# Design review of a nanobody against a Psychrobacter DUF2007 protein

This site on the DUF2007 domain-containing protein from Psychrobacter poses a mixed chemical problem. A strand offers backbone hydrogen bonds among basic and aromatic side chains, while a neighboring helix and loop expose aspartates, so a binder faces both signs of charge and some nonpolar surface within a small area.

Target sequence: MTDQVDNWHKLARYDTNIQGELHANLLRNNDITVSLQPLSAMPGMNSGIVLWVQDTDLVHAKRILDSIDKDAASLPETDDDNGGTL

Starting nanobody: QVQLQESGGGLVQAGGSLRLSCTTSGFFENIRATSWFRQAPGEEREFVGAIRWHNGSTYYADSVKGRFTISRDNAKNTFYLQMNSLKTEDTAVYYCAATVLYLINIDLEAFYDYWGQGTQVTVSS

All structures and binding outcomes here are computational predictions, not measurements. Residues are numbered sequentially along each chain, without an antibody numbering scheme.

In the starting model, the binder's CDR3 lies along the target strand from Lys10 to Tyr14, while CDR1 and CDR2 meet the target's helical Asp66 and Asp69. Every mutation is in the binder, and each mutant is compared with the parent sequence, meaning the best design so far.

1. Arginine 52 to aspartate with tyrosine 102 to glutamate is disfavored by the calculation. Both original residues engage target Asp69, the arginine by a salt bridge and the tyrosine by a hydrogen bond. The mutant cannot be placed reliably, plausibly because the new carboxylates repel that aspartate.

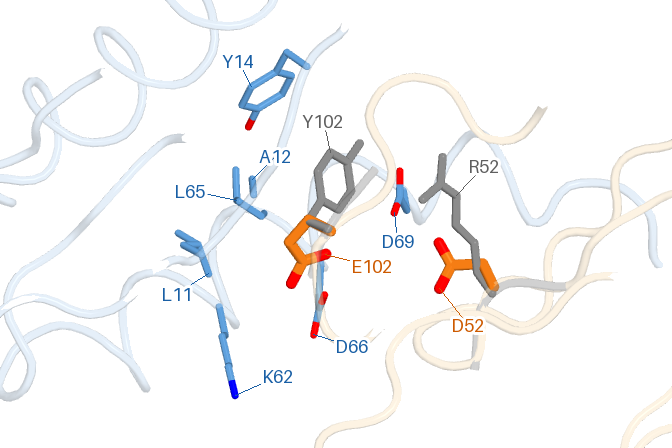
Tyrosine 102 to glutamate and arginine 52 to aspartate, overlaid on the parent pose near target Tyr14 and Asp69, with old side chains gray, new ones orange and target residues blue. In every panel, a dashed line is a polar contact in that particular model; only those that persist from model to model count as bonds in the text.

2. Serine 57 to glutamate with phenylalanine 111 to glutamine is a predicted loss. Ser57 only grazes target Ala73, whereas Phe111 covers target Arg13, Tyr14 and Asp15. Losing the ring seems the likelier cause, but the mutant's binding mode is uncertain and the mutations are not separated.

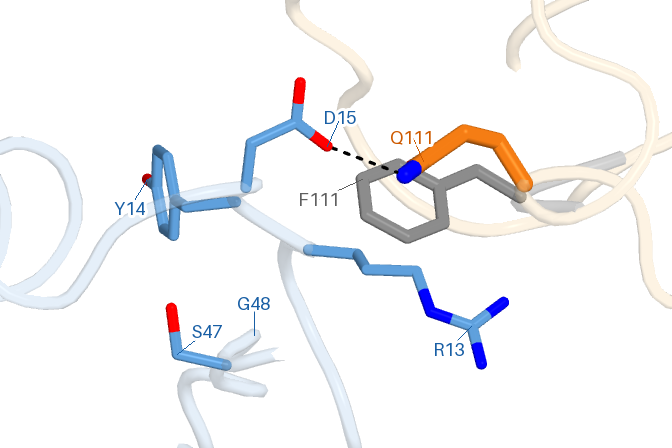
Phenylalanine 111 to glutamine, beside target Arg13, Tyr14 and Asp15.

3. Arginine 52 to valine with leucine 101 to isoleucine underperforms in silico. Valine cannot keep the salt bridge to target Asp69, and isoleucine reshapes a side chain resting against target Lys10 and Leu11. No dependable complex emerges, and either change could be responsible.

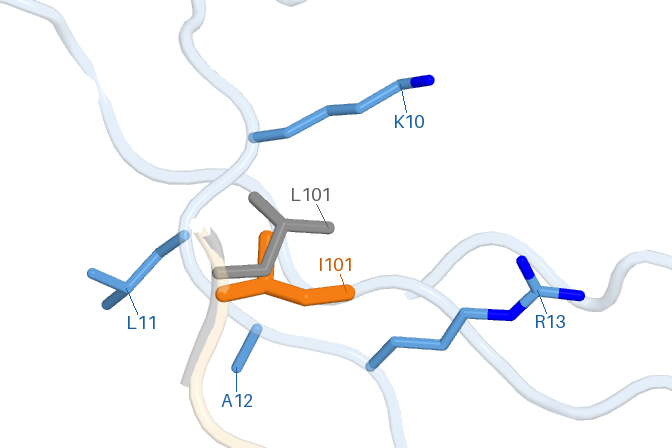
Leucine 101 to isoleucine, overlaid on the parent pose beside target Lys10 through Arg13.

4. Isoleucine 104 to threonine is expected to enhance affinity and enters the parent sequence. Isoleucine touches target Tyr14 and Gln19; threonine keeps the Tyr14 contact as the binder shifts. A smaller, hydroxyl-bearing side chain may better suit this partly polar spot.

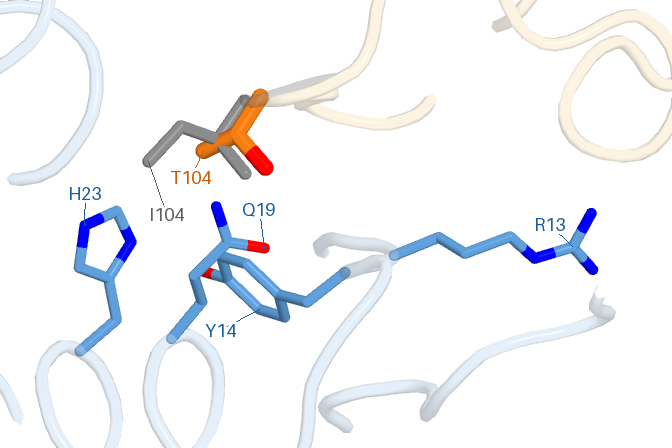
Isoleucine 104 to threonine, near target Tyr14, Gln19 and His23.

5. Tryptophan 53 to alanine with leucine 108 to isoleucine is a predicted gain, and both are carried forward. Position 53 has no persistent target contact in either form, and both residues at 108 lie against target Asp15. The pose moves, but these contacts do not explain the improvement.

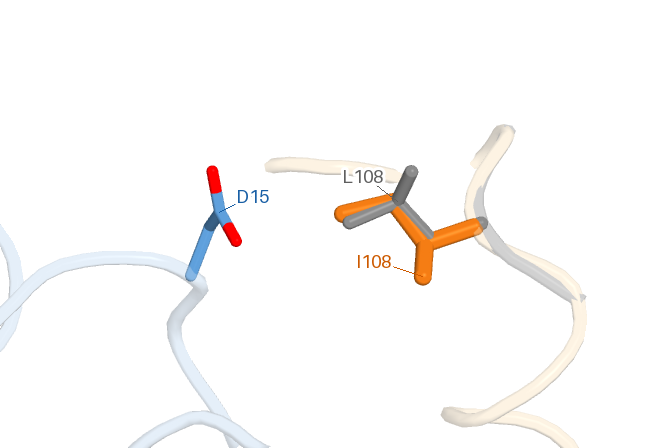
Leucine 108 to isoleucine beside target Asp15, with the earlier binder overlaid on the new pose.

6. Leucine 101 to isoleucine, now alone, is strongly disfavored by the calculation. Leucine fits against target Lys10, Leu11 and Ala12, while the mutant finds no well-defined pose. Since hydrophobicity hardly changes, shape is the probable cause: branching next to the backbone may crowd the target strand.

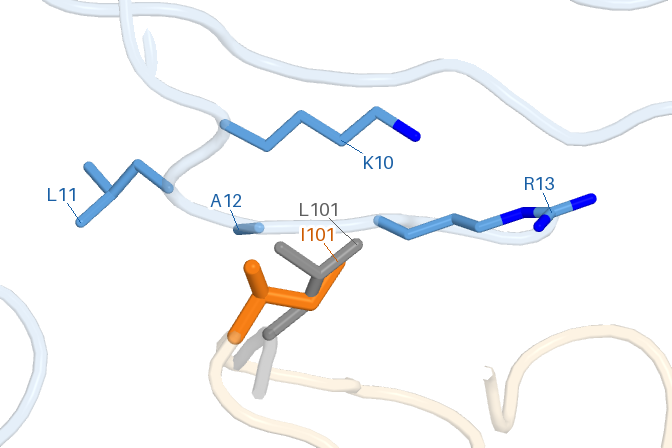
Leucine 101 to isoleucine, alongside target Lys10, Leu11 and Ala12.

7. Leucine 101 to aspartate with alanine 110 to glutamate is a large predicted loss. The parent sequence has Leu101 against the target strand and a backbone hydrogen bond from Ala110 to target Arg13. The mutant's placement is unresolved; trading leucine's nonpolar surface for a charge is a plausible cause, though not isolated here.

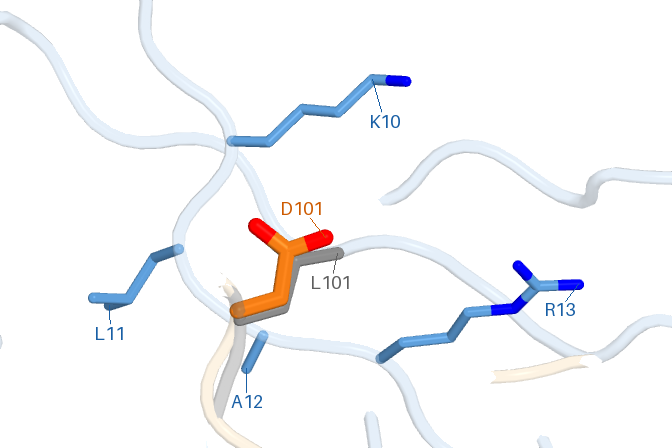
Leucine 101 to aspartate, overlaid on the parent pose near target Lys10 through Arg13.

8. Isoleucine 106 to phenylalanine with alanine 110 to glutamate is computed to be highly favorable, and both join the parent sequence. Position 106 makes no lasting target contact before or after, and position 110 keeps its backbone hydrogen bond to target Arg13. The binder shifts, losing the hydrogen bond from its Asn105 to the backbone of target Asp15 and bringing its Asp113 near target Asp3. None of this explains the gain, but the result suggests that Asp101 is the liability in mutant 7.

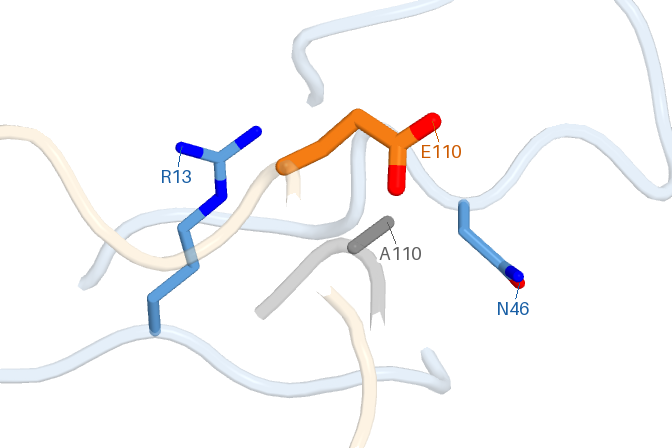
Alanine 110 to glutamate, near target Arg13 and Asn46.

9. Leucine 103 to glutamate is expected to reduce affinity sharply. Nonpolar contact with target Arg13 becomes a salt bridge, but the pose changes: binder Glu110 loses its backbone bond to Arg13, and binder Phe111 gains one while leaving target Gly48. The new ion pair apparently cannot repay the lost packing and the cost of desolvating a carboxylate.

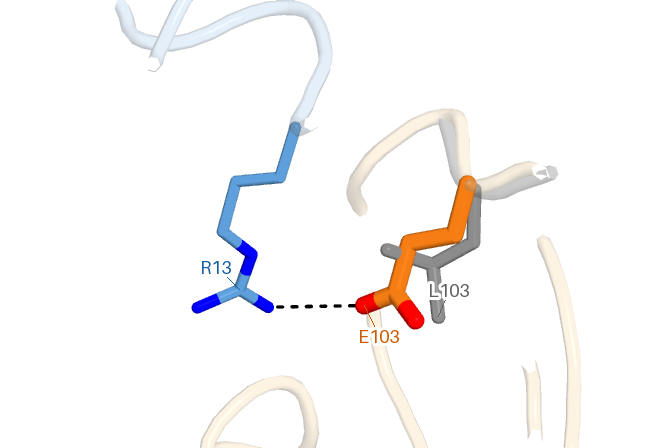
Leucine 103 to glutamate, beside target Arg13.

10. Arginine 32 to alanine with leucine 101 to glutamate underperforms badly in silico. Alanine gives up the salt bridge to target Asp66 and the contact with target Lys62. Glutamate still reaches target Lys10 and Ala12 but not Leu11, so losses on both helix and strand may contribute.

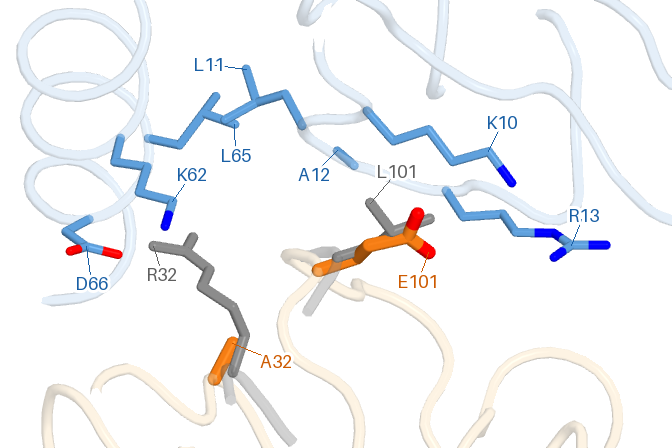
Leucine 101 to glutamate and arginine 32 to alanine, with target Lys10, Leu11, Lys62 and Asp66.

11. Tyrosine 114 to histidine is computed to be about neutral and is not retained. A glancing contact with target Asp3 disappears, consistent with a peripheral position that contributes little.

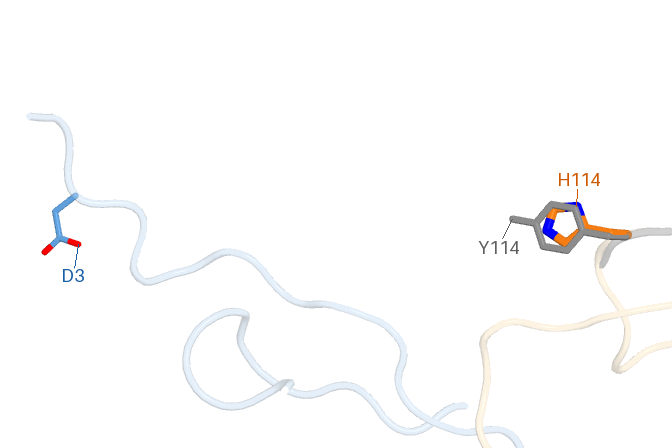
Tyrosine 114 to histidine, near target Asp3.

12. Glycine 56 to aspartate with glutamate 110 to leucine leaves predicted affinity about level, so the parent sequence stands. Position 56 stays off the interface. In a shifted pose, Leu110 meets target Met45 and Ser47 in place of the backbone bond to Arg13, suggesting that a negative charge at 110 is dispensable.

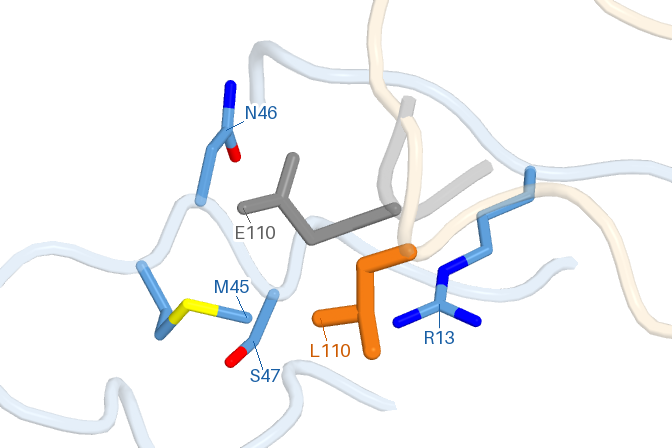
Glutamate 110 to leucine, among target Arg13, Met45 and Ser47.

13. Leucine 103 to aspartate is computed to be highly unfavorable. The leucine that leans on target Arg13 is removed, and no reliable binding mode remains. Together with mutant 9, this suggests that nonpolar contact with the arginine matters more here than matching its charge.

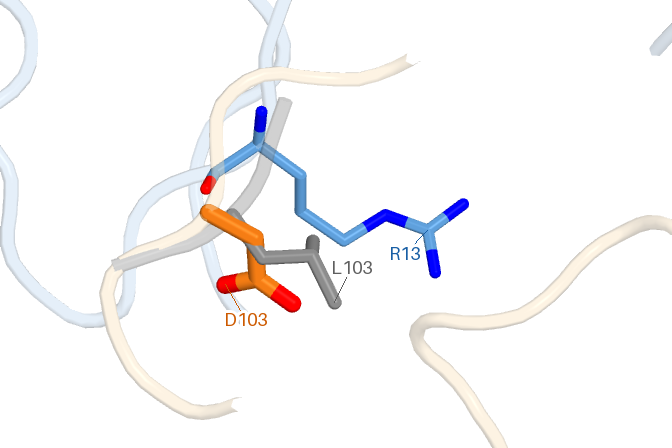
Leucine 103 to aspartate, beside target Arg13.

14. Phenylalanine 111 to arginine is disfavored by the calculation. The ring spans target Arg13, Tyr14, Asp15 and Gly48. In an altered pose, arginine forms a salt bridge with Asp15 but sits close to the positive Arg13 and leaves Tyr14 and Gly48. Repulsion and lost coverage probably outweigh the bridge.

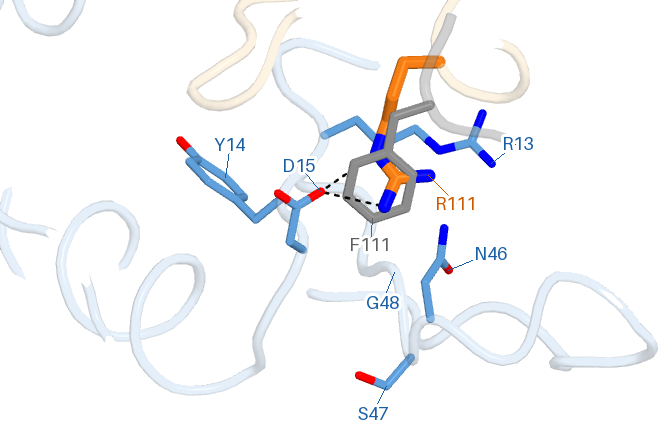
Phenylalanine 111 to arginine, with target Arg13, Tyr14, Asp15 and Gly48.

15. Tyrosine 59 to lysine with leucine 103 to tyrosine brings a large predicted loss. Lys59 gains a contact with target Asp81, but Tyr103 only brushes target Arg13 and Asp69. The binder moves, and its His54 loses a hydrogen bond to Asp69. The ring may be too bulky for leucine's place, although its effect is not isolated.

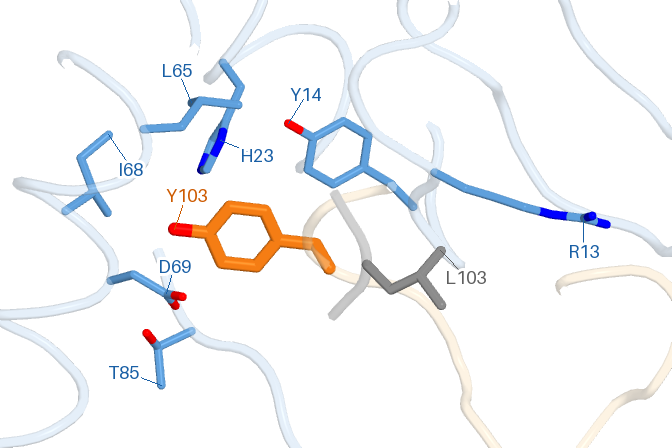
Leucine 103 to tyrosine, near target Arg13, Tyr14 and Asp69.

16. Tyrosine 59 to asparagine makes no appreciable difference in silico and is not kept. Tyrosine has no stable target contact, while asparagine hydrogen-bonds to the backbone of target Asn82. That bond may do little more than replace a bond to water.

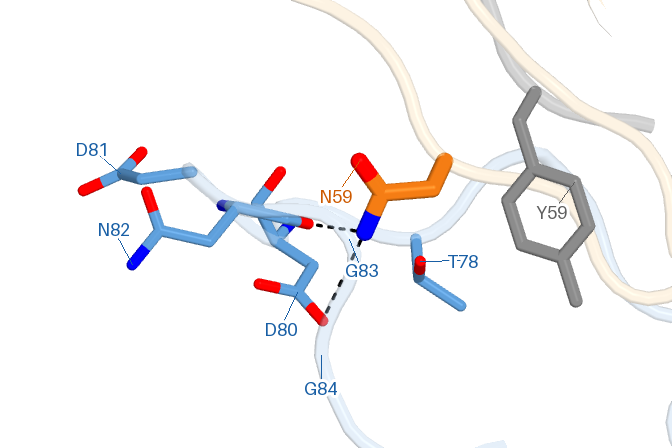
Tyrosine 59 to asparagine, near target Asp81 and Asn82.

17. Glycine 56 to serine with tyrosine 102 to asparagine is expected to reduce affinity greatly. Position 56 remains without a partner. Asn102 preserves the backbone pairing with target Leu11 and Arg13 but loses the tyrosine's contacts with target Tyr14, His23 and Asp69, making the missing phenol ring the likelier explanation.

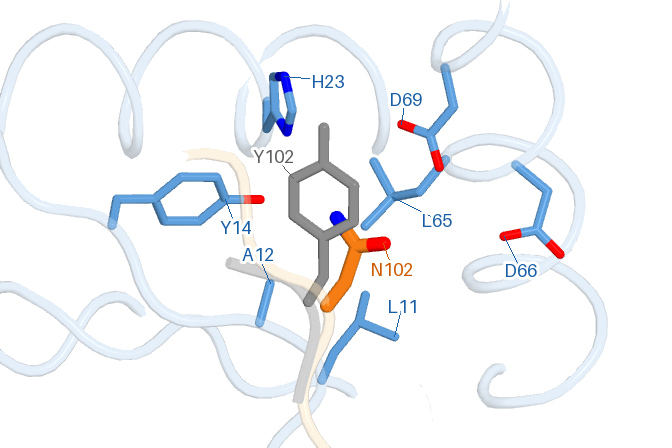
Tyrosine 102 to asparagine, with target Tyr14, His23, Leu65 and Asp69.

18. Leucine 103 to aspartate with phenylalanine 111 to glutamine is heavily disfavored by the calculation. Both original side chains lie against target Arg13, and the mutant has no trustworthy pose. Asp103 is damaging alone in mutant 13, so glutamine's share is unknown.

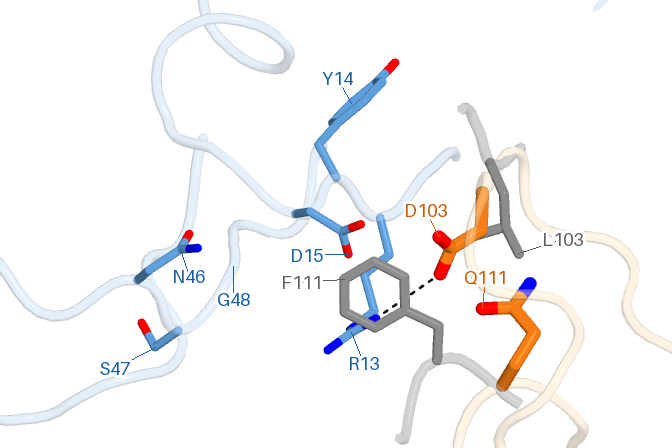
Phenylalanine 111 to glutamine and leucine 103 to aspartate, around target Arg13, Tyr14 and Asp15.

19. Arginine 32 to aspartate with leucine 101 to aspartate underperforms by a wide margin in silico. Asp32 pairs with target Lys62 and Asp101 with target Lys10. However, the salt bridge to target Asp66 and the contact with target Leu11 vanish, and binder His54 moves off target Asp69. The new ion pairs seem a poor exchange for the parent arrangement.

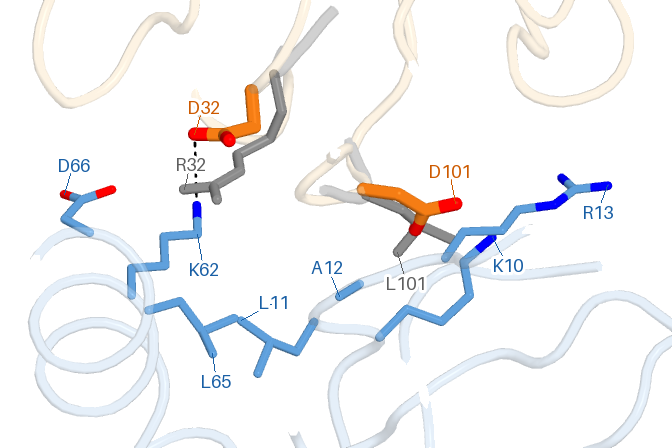
Leucine 101 to aspartate and arginine 32 to aspartate, with target Lys10, Leu11, Lys62 and Asp66.

The best design overall is mutant 8, which far outperforms the start in silico and has a confidently predicted interface. It carries tryptophan 53 to alanine, isoleucine 104 to threonine, isoleucine 106 to phenylalanine, leucine 108 to isoleucine and alanine 110 to glutamate.

Final sequence: QVQLQESGGGLVQAGGSLRLSCTTSGFFENIRATSWFRQAPGEEREFVGAIRAHNGSTYYADSVKGRFTISRDNAKNTFYLQMNSLKTEDTAVYYCAATVLYLTNFDIEEFYDYWGQGTQVTVSS

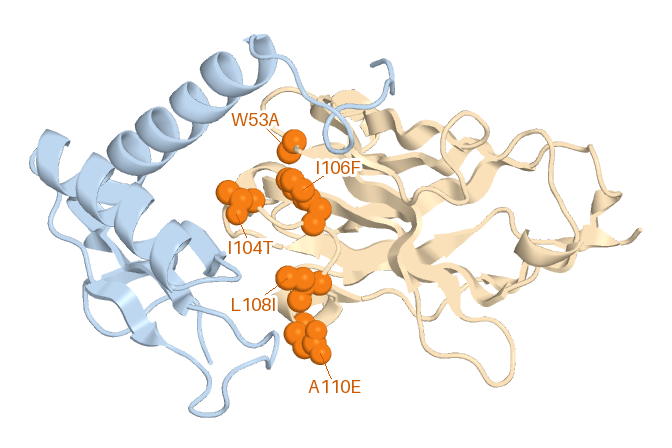
The final complex, with the target pale blue, the binder pale orange and side chains that differ from the start as orange spheres.

The predictions favor a binder whose CDR3 pairs with the target strand and covers it with closely fitted nonpolar side chains. Binder Tyr102 is central, bonding through its backbone to target Leu11 and Arg13 while its side chain reaches the helices. Position 101 calls for leucine, with even isoleucine disfavored, and Leu103 and Phe111 supply aliphatic and aromatic surface against target Arg13. At 104, the smaller, polar threonine is preferred to isoleucine, and it hydrogen-bonds to target Gln19 in the final model.

On the helix, the models favor keeping binder Arg32 opposite target Asp66, and binder Arg52 and His54 opposite target Asp69, although the arginines are changed only in double mutants and His54 is untested. Binder positions 56, 59, 110 and 114 appear more tolerant. The changes to avoid are acids at 101 or 103, nonaromatic replacements at 102 or 111, and, more generally, giving up fitted nonpolar contact for a salt bridge to a nearby target charge.